# A nanobody against a Vibrio cholerae response regulator

How does one grip a surface where charged side chains, greasy side chains and exposed backbone lie side by side? Covering the greasy parts can strand polar neighbours without water or a hydrogen-bond partner. Our target, a response regulator transcription factor from Vibrio cholerae, poses this problem across its helices, strands and loops.

Target sequence: MKIMIVEDDRIQATSLKLKLRQLGLDDVILAENGFAALELCNKVGIDLMFCDIRMRQFDGISFFTKIT

Starting nanobody: EVQLVESGGGVVQPGGSLRLSCVASRIDVSRYSTAWYRQTPGNQRDWLATIIGYGDKVYADSVKGRFTVSRDNAKNTVYLQMNSLRPEDTALYYCRDIYYGYWGQGTLVTVSS

Here is the predicted structure of the unmutated complex.
């Protein structure tokens, strides 16, 4: 199962990745903003996405609109 | 404005190796994602690999196992190591900044005997 975390705060992104690894979910990609996330979603299969809608550089509402 | 300059292209024999460089200005490759693409005449640019700002690397199936993306954060430079090159790898190779969407000028790779 391939998981994406979309988070511009490096500490929060890394912390969530570590917690997922502790649950046995170690196929995790971190994206630093919505533009990186959108690019990768078009290129690789993502089964589950965690997105912070308050990201400074590309809010989660705008990102969600662009992937639909 | 972001500037990307590719280099390292050239002519190699099948089975050979090359390392491409992408020197970035006005964007931090340690924080923002950079991708490699290639293009043959008359075709769309094909995605090859991305190194994510956090450091994860993803590859297109067509190059997985042969190409490796990496970076040197001190030089603000992203690399594409290409091994086991084939004639069909002949193309103009571009790096791209994912956040702003700028492209470099491209560097030509020719794989022929």
């Amino acid at each position: 199962m391939k998981i994406m975390i979309v988070e511009d705060d490096r500490i929060q992104a890394t912390s969530l990745k570590l917690k997922l690894r502790q649950l046995g979910l170690d196929d995790v990609i971190l994206a630093e903003n919505g533009f990186a996330a959108l690019e990768l979603c078009n290129k690789v299969g993502i089964d589950l996405m965690f997105c912070d809608i308050r990201m400074r550089q590309f809010d989660g509402i705008s990102f969600f609109t662009k992937i639909t | 404005e972001v500037q990307l300059v590719e280099s390292g292209g050239g002519v190699v024999q099948p089975g050979g190796s090359l390392r491409l460089s992408c020197v970035a200005s006005r964007i931090d490759v340690s924080r923002y994602s950079t991708a490699w693409y290639r293009q043959t005449p008359g075709n769309q640019r094909d995605w090859l690999a991305t190194i994510i700002g956090y450091g994860d690397k993803v590859y297109a199936d067509s190059v997985k196992g042969r190409f490796t993306v990496s970076r040197d954060n001190a030089k603000n430079t992203v690399y594409l190591q290409m091994n086991s090159l084939r004639p069909e790898d002949t193309a103009l190779y571009y790096c791209r900044d994912i956040y702003y969407g700028y492209w470099g000028q491209g560097t030509l790779v020719t794989v022929s005997s």

All structures and binding changes here are computed rather than measured. Numbering is sequential along each chain, not by an antibody scheme. Every substitution is in the nanobody, and each round is compared with the working design, the best so far.

## CDR1 and the target's loop

Would we expect R31H with Y32M to bind less well than the starting design? Yes, weaker binding is anticipated. Both original CDR1 residues only graze the target near its E32, and the variant cannot be placed reliably. Such faint contacts do not explain the setback.

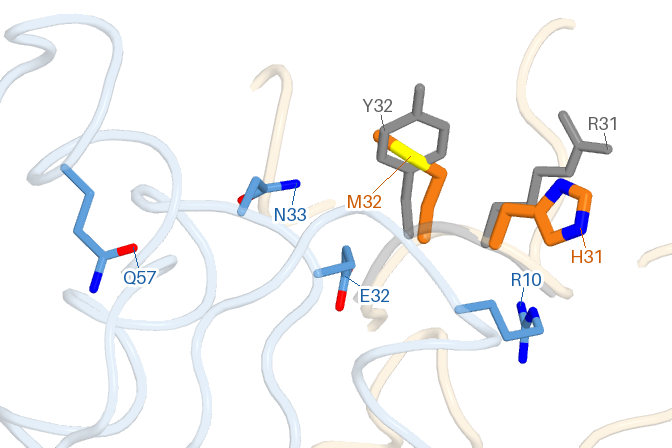
Y32M and R31H near target R10, E32 and N33, with old side chains gray, new ones orange and target residues blue. Throughout, dashed lines are the polar contacts of just the one model drawn; the description keeps to bonds found in a majority of the models.

What is the verdict on S30D with S33H? Detrimental, by prediction. S30's backbone hydrogen-bonds to target R10, while S33 bonds to target E32 through both backbone and side chain. The variant has no dependable pose; perhaps histidine is too large to replace serine there.

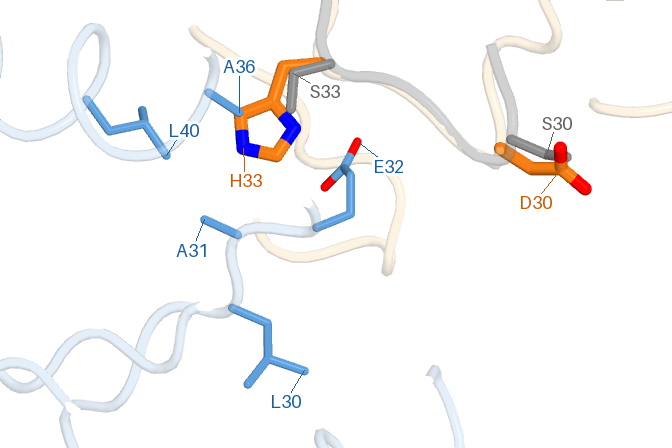
S33H and S30D near target L30, A31 and E32.

## CDR2 and the target's strands

Does Y32H with I52T make a stronger binder, a weaker one, or no change? Stronger, the model predicts. Position 32 remains peripheral. In CDR2, I52 rested against target L40, whereas threonine touches target L30 and hydrogen-bonds to its backbone. Satisfying that backbone may be the gain, though neither substitution is tested alone. Both enter the working design.

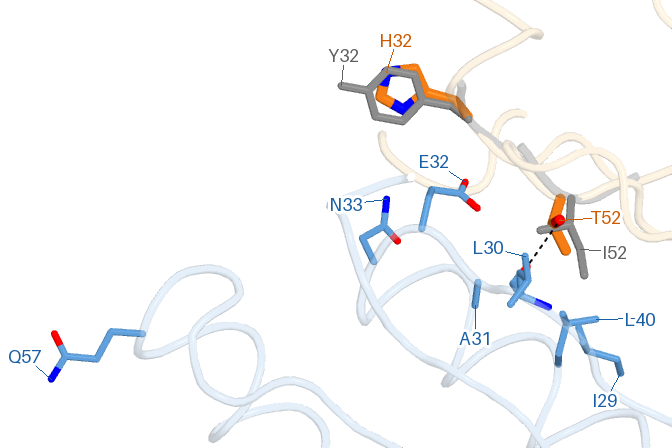
I52T and Y32H near target L30, E32, N33 and L40.

What will G53Y with D56Y do to complex formation? It is predicted to be strongly disfavoured. G53's backbone bonds to target R10 and E32. D56 forms a salt bridge with target K17 and bonds to the backbone of target L30. No credible pose emerges, suggesting that the rings crowd this close approach.

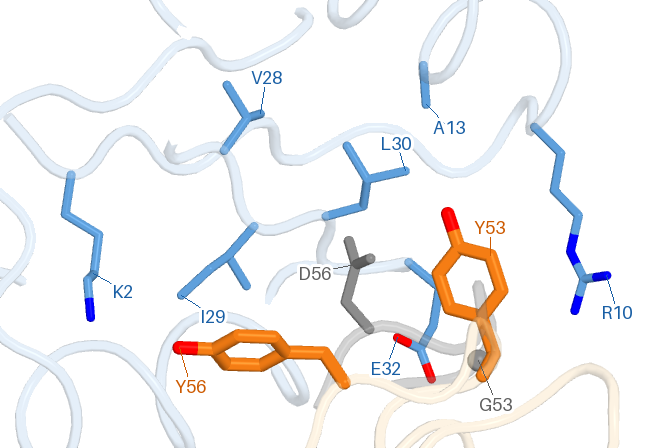
G53Y and D56Y near target R10, I29, L30 and E32.

Where does T52H with Y99N stand against the working design? Far behind in predicted binding. The pair replaces the threonine that bonds to the target's backbone and the CDR3 tyrosine lying against target N33 and F35. With the pose uncertain, either could be responsible.

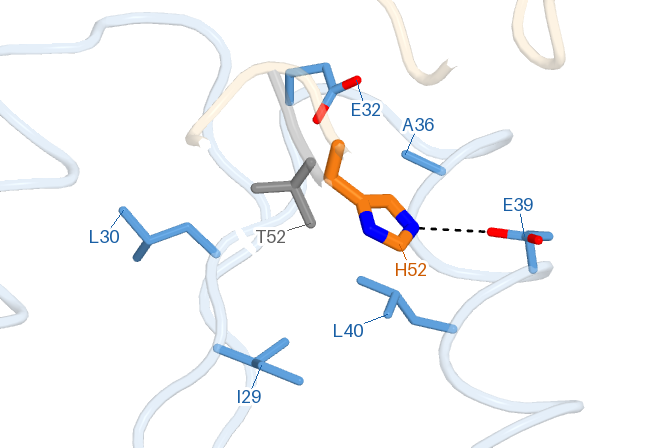
T52H near target I29, L30 and L40.

How does Y54H with I98V change affinity? It probably rises, according to the model. Histidine keeps tyrosine's hydrogen bond to the backbone of target E7 and still meets target R10, L30 and E32, though no longer A13 or A31. In CDR3, valine keeps isoleucine's contacts with target F35 and E39, and elsewhere D56 gains contact with target L30. The smaller residues may seat better, but the contacts offer no clear explanation. Both are carried forward.

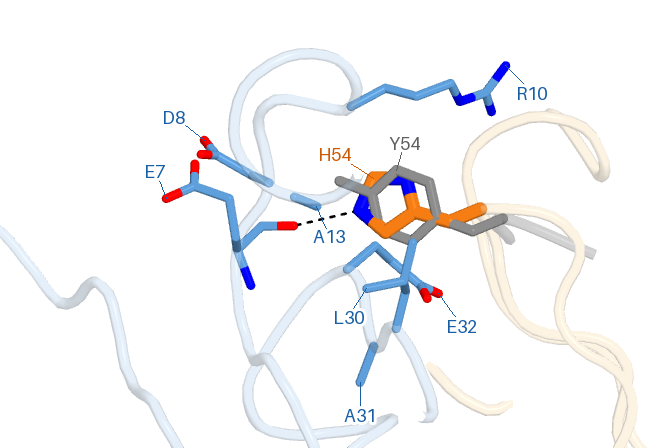
Y54H near target E7, R10, A13 and L30.

Should we anticipate weaker binding from A35Y with H54A? Yes, much weaker binding is expected. Position 35, in CDR1, previously just brushed target E39; tyrosine lies against target E39 and L40 and bonds to the backbone of target A36. Alanine at 54, however, retains only target L30, losing the E7 bond. The lost ring may outweigh the new one.

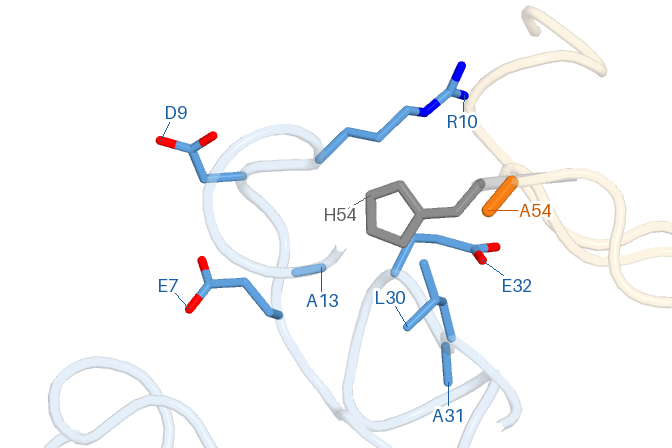
H54A near target E7, R10, L30 and E32.

And the verdict on R31Y with V58M? Strongly detrimental, in the prediction. Position 31 skims target E32 as before. V58, in CDR2, nestles against target I29, L40 and V44, and methionine loses V44. Compact, branched valine may suit this hydrophobic patch, although that small difference hardly explains so large a drop.

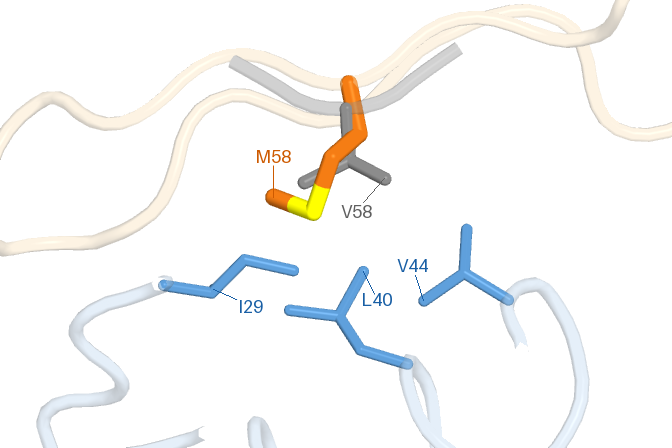
V58M near target I29, L40 and V44.

## The loops around target E32 and L30

Is S33K with H54S stronger, weaker or unchanged? Far weaker, the model says. Lysine might seem a natural partner for target E32, but S33 already bonds to it, and serine at 54 cannot span the surface histidine covers. No trustworthy pose shows whether a salt bridge forms.

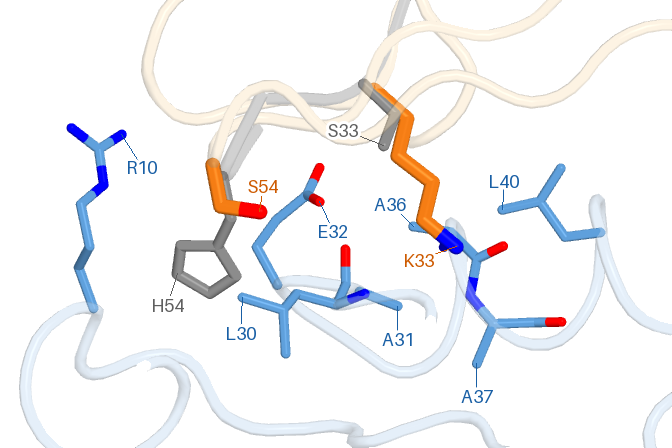
H54S and S33K, overlaid on the earlier design's pose, near target R10, L30 and E32.

What do H54I and D56I mean for complex formation? It is predicted to suffer greatly. Both original side chains are polar and sit where the nanobody bonds to target backbone, at E7 and L30. Isoleucine's side chain cannot hydrogen-bond, which may be why no convincing pose is found.

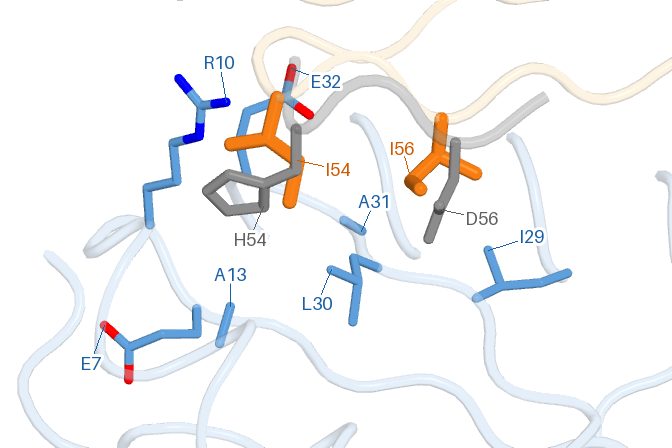
H54I and D56I near target E7, R10 and L30.

Where does S33N with T50K stand? Far behind the working design, as modelled. T50, in CDR2, bonds to target E39 and touches target L40, while S33 holds target E32. The variant's placement is uncertain; longer side chains may not fit, however attractive their chemistry.

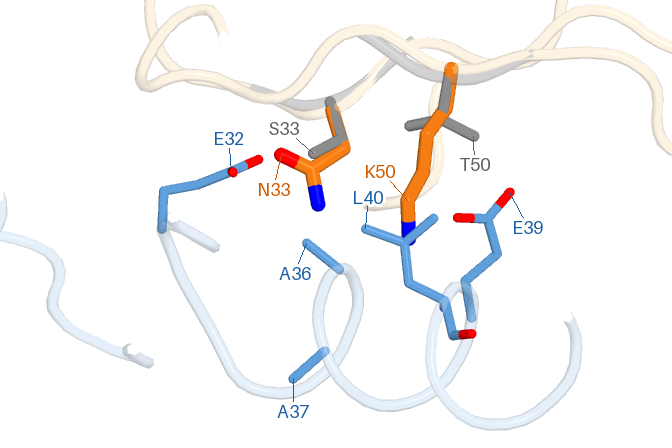
T50K and S33N, overlaid on the earlier design's pose, near target E32, E39 and L40.

How does S33N with Y99T change affinity? The model expects a steep fall. Serine's grip on target E32 and tyrosine's cover over target F35 are both disturbed, and the pose is unresolved. Every variant replacing S33 has fared worse, though always with a second substitution.

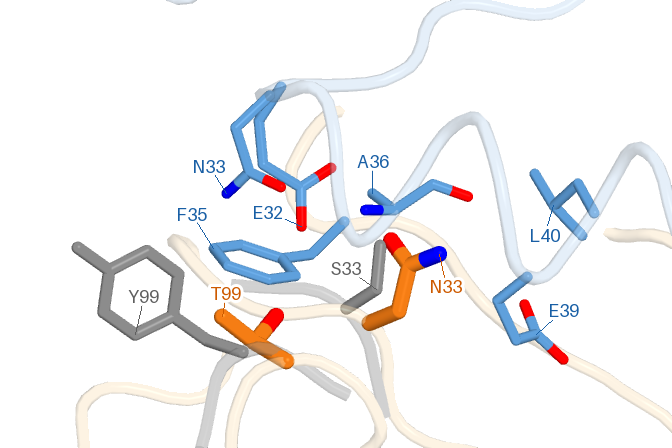
S33N and Y99T near target E32, N33 and F35.

Would we expect S30Y with D56F to bind less well? Yes, far less well, by prediction. Y30 keeps the backbone bond to target R10 and adds side-chain bonding and packing there. Phenylalanine reaches target V28 and I29 but forfeits the K17 salt bridge and the bond to L30's backbone. Greasy contact apparently cannot repay those polar losses.

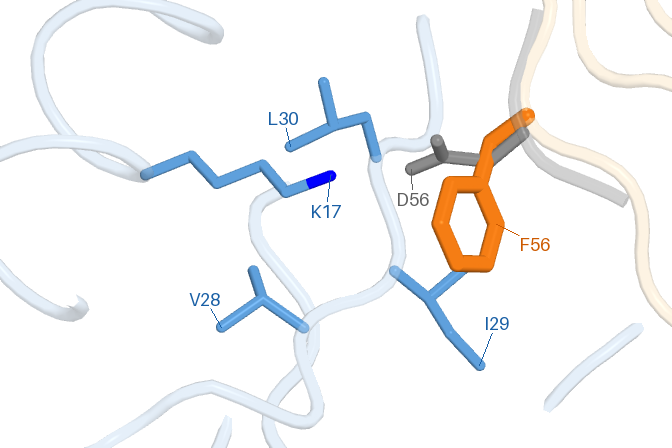
D56F near target K17, V28, I29 and L30.

What is the verdict on A35G with D56Y? Very detrimental, as computed. A35 has little contact to lose, though glycine could loosen the nanobody's fold. Tyrosine again replaces the aspartate that engages target K17 and L30, and again the model cannot settle on a pose.

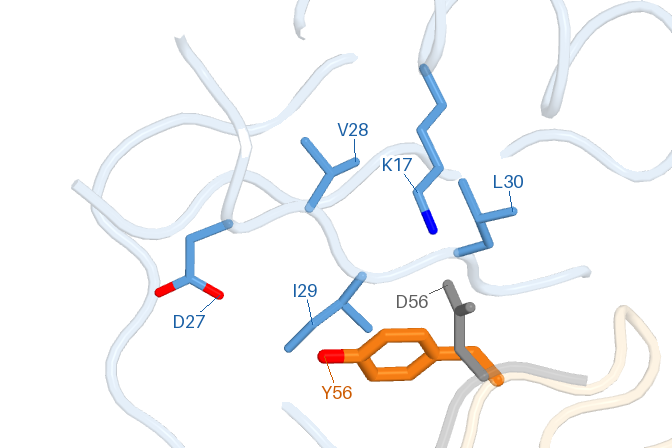
D56Y near target K17, I29 and L30.

Does T50Y with D56V bind more strongly, more weakly or the same? Much more weakly, in the model, and its pose is doubtful. Tyrosine may crowd the space T50 occupies beside target E39 and L40. Valine, though small, lacks aspartate's polar groups for target K17 and L30.

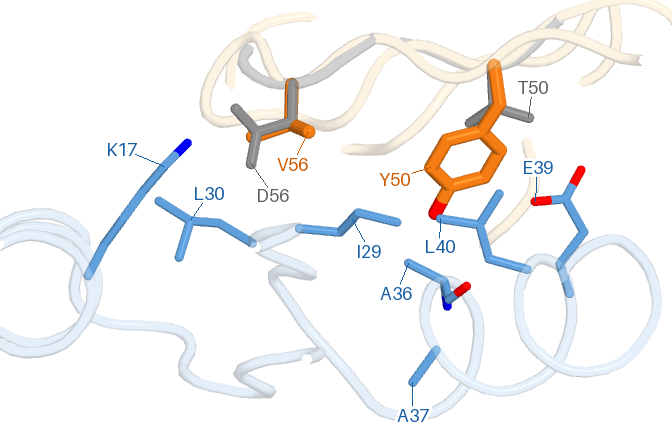
D56V and T50Y, overlaid on the earlier design's pose, near target K17, L30, E39 and L40.

## The CDR2 turn and CDR3

What happens to complex formation with G53L and Y99R? It is predicted to be heavily disfavoured, with no reliable pose. Arginine replaces the ring beside target F35, and leucine adds bulk where glycine's backbone meets target R10 and E32. As with tyrosine at 53, there may be no room.

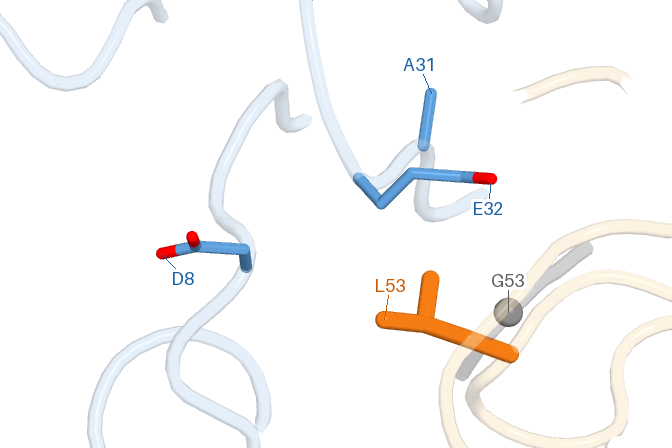
G53L near target D8, A31 and E32.

Where does D56S with V98Y stand against the working design? Ahead in predicted binding. Serine gives up the salt bridge to target K17 but touches target I29 and keeps the bond to L30's backbone, suggesting that this bond matters more than the charge. Y98 retains valine's contacts with target F35 and E39, adds A36, and bonds through its backbone to target N33. Nanobody R96 now meets target F35, while Y99 loses its contacts. Both substitutions are kept, and they share the credit.

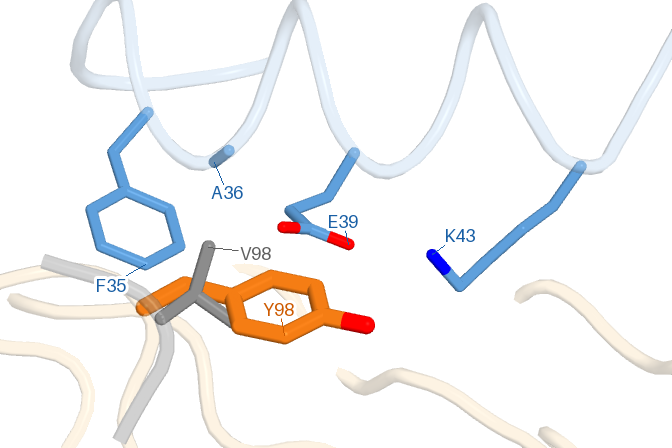
V98Y near target F35, A36, E39 and K43.

## The whole interface

The best design carries Y32H, I52T, Y54H, D56S and I98Y. It is predicted to bind far better than the start, and its modelled interface is confident.

Final nanobody: EVQLVESGGGVVQPGGSLRLSCVASRIDVSRHSTAWYRQTPGNQRDWLATITGHGSKVYADSVKGRFTVSRDNAKNTVYLQMNSLRPEDTALYYCRDYYYGYWGQGTLVTVSS

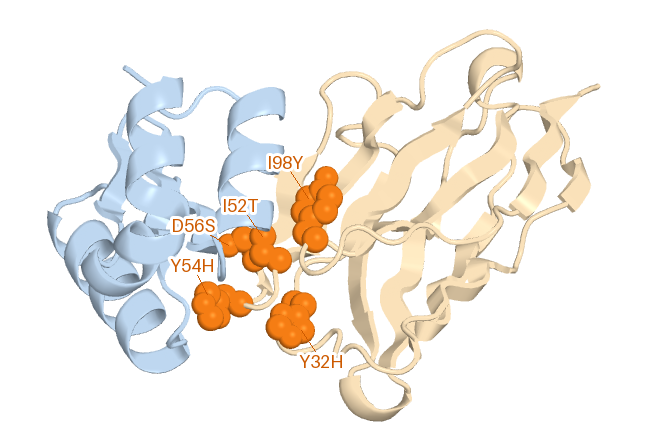
The final complex, with the target pale blue, the nanobody pale orange and side chains that differ from the start as orange spheres.

So what does this target want? Since substitutions came in pairs, each preference is an inference. The predictions favor hydrogen bonds to its exposed backbone: small polar residues at nanobody positions 52 and 56 for target L30, and a polar ring at 54, histidine in the best design, for target E7. They favor S33 and G53 beside target E32, with the backbones of S30 and G53 holding target R10.

Around these, the nanobody's T50, V58 and framework W47 cover the patch formed by target I29, L40 and V44. Its R96 pairs with target E39, and tyrosine at 98 lies against target F35 and A36.

The predictions discourage enlarging positions 33, 50 or 53, removing the ring at 54, and putting hydrophobic or aromatic residues at 56. Added contact seems a poor trade when it costs a hydrogen bond to the target's backbone.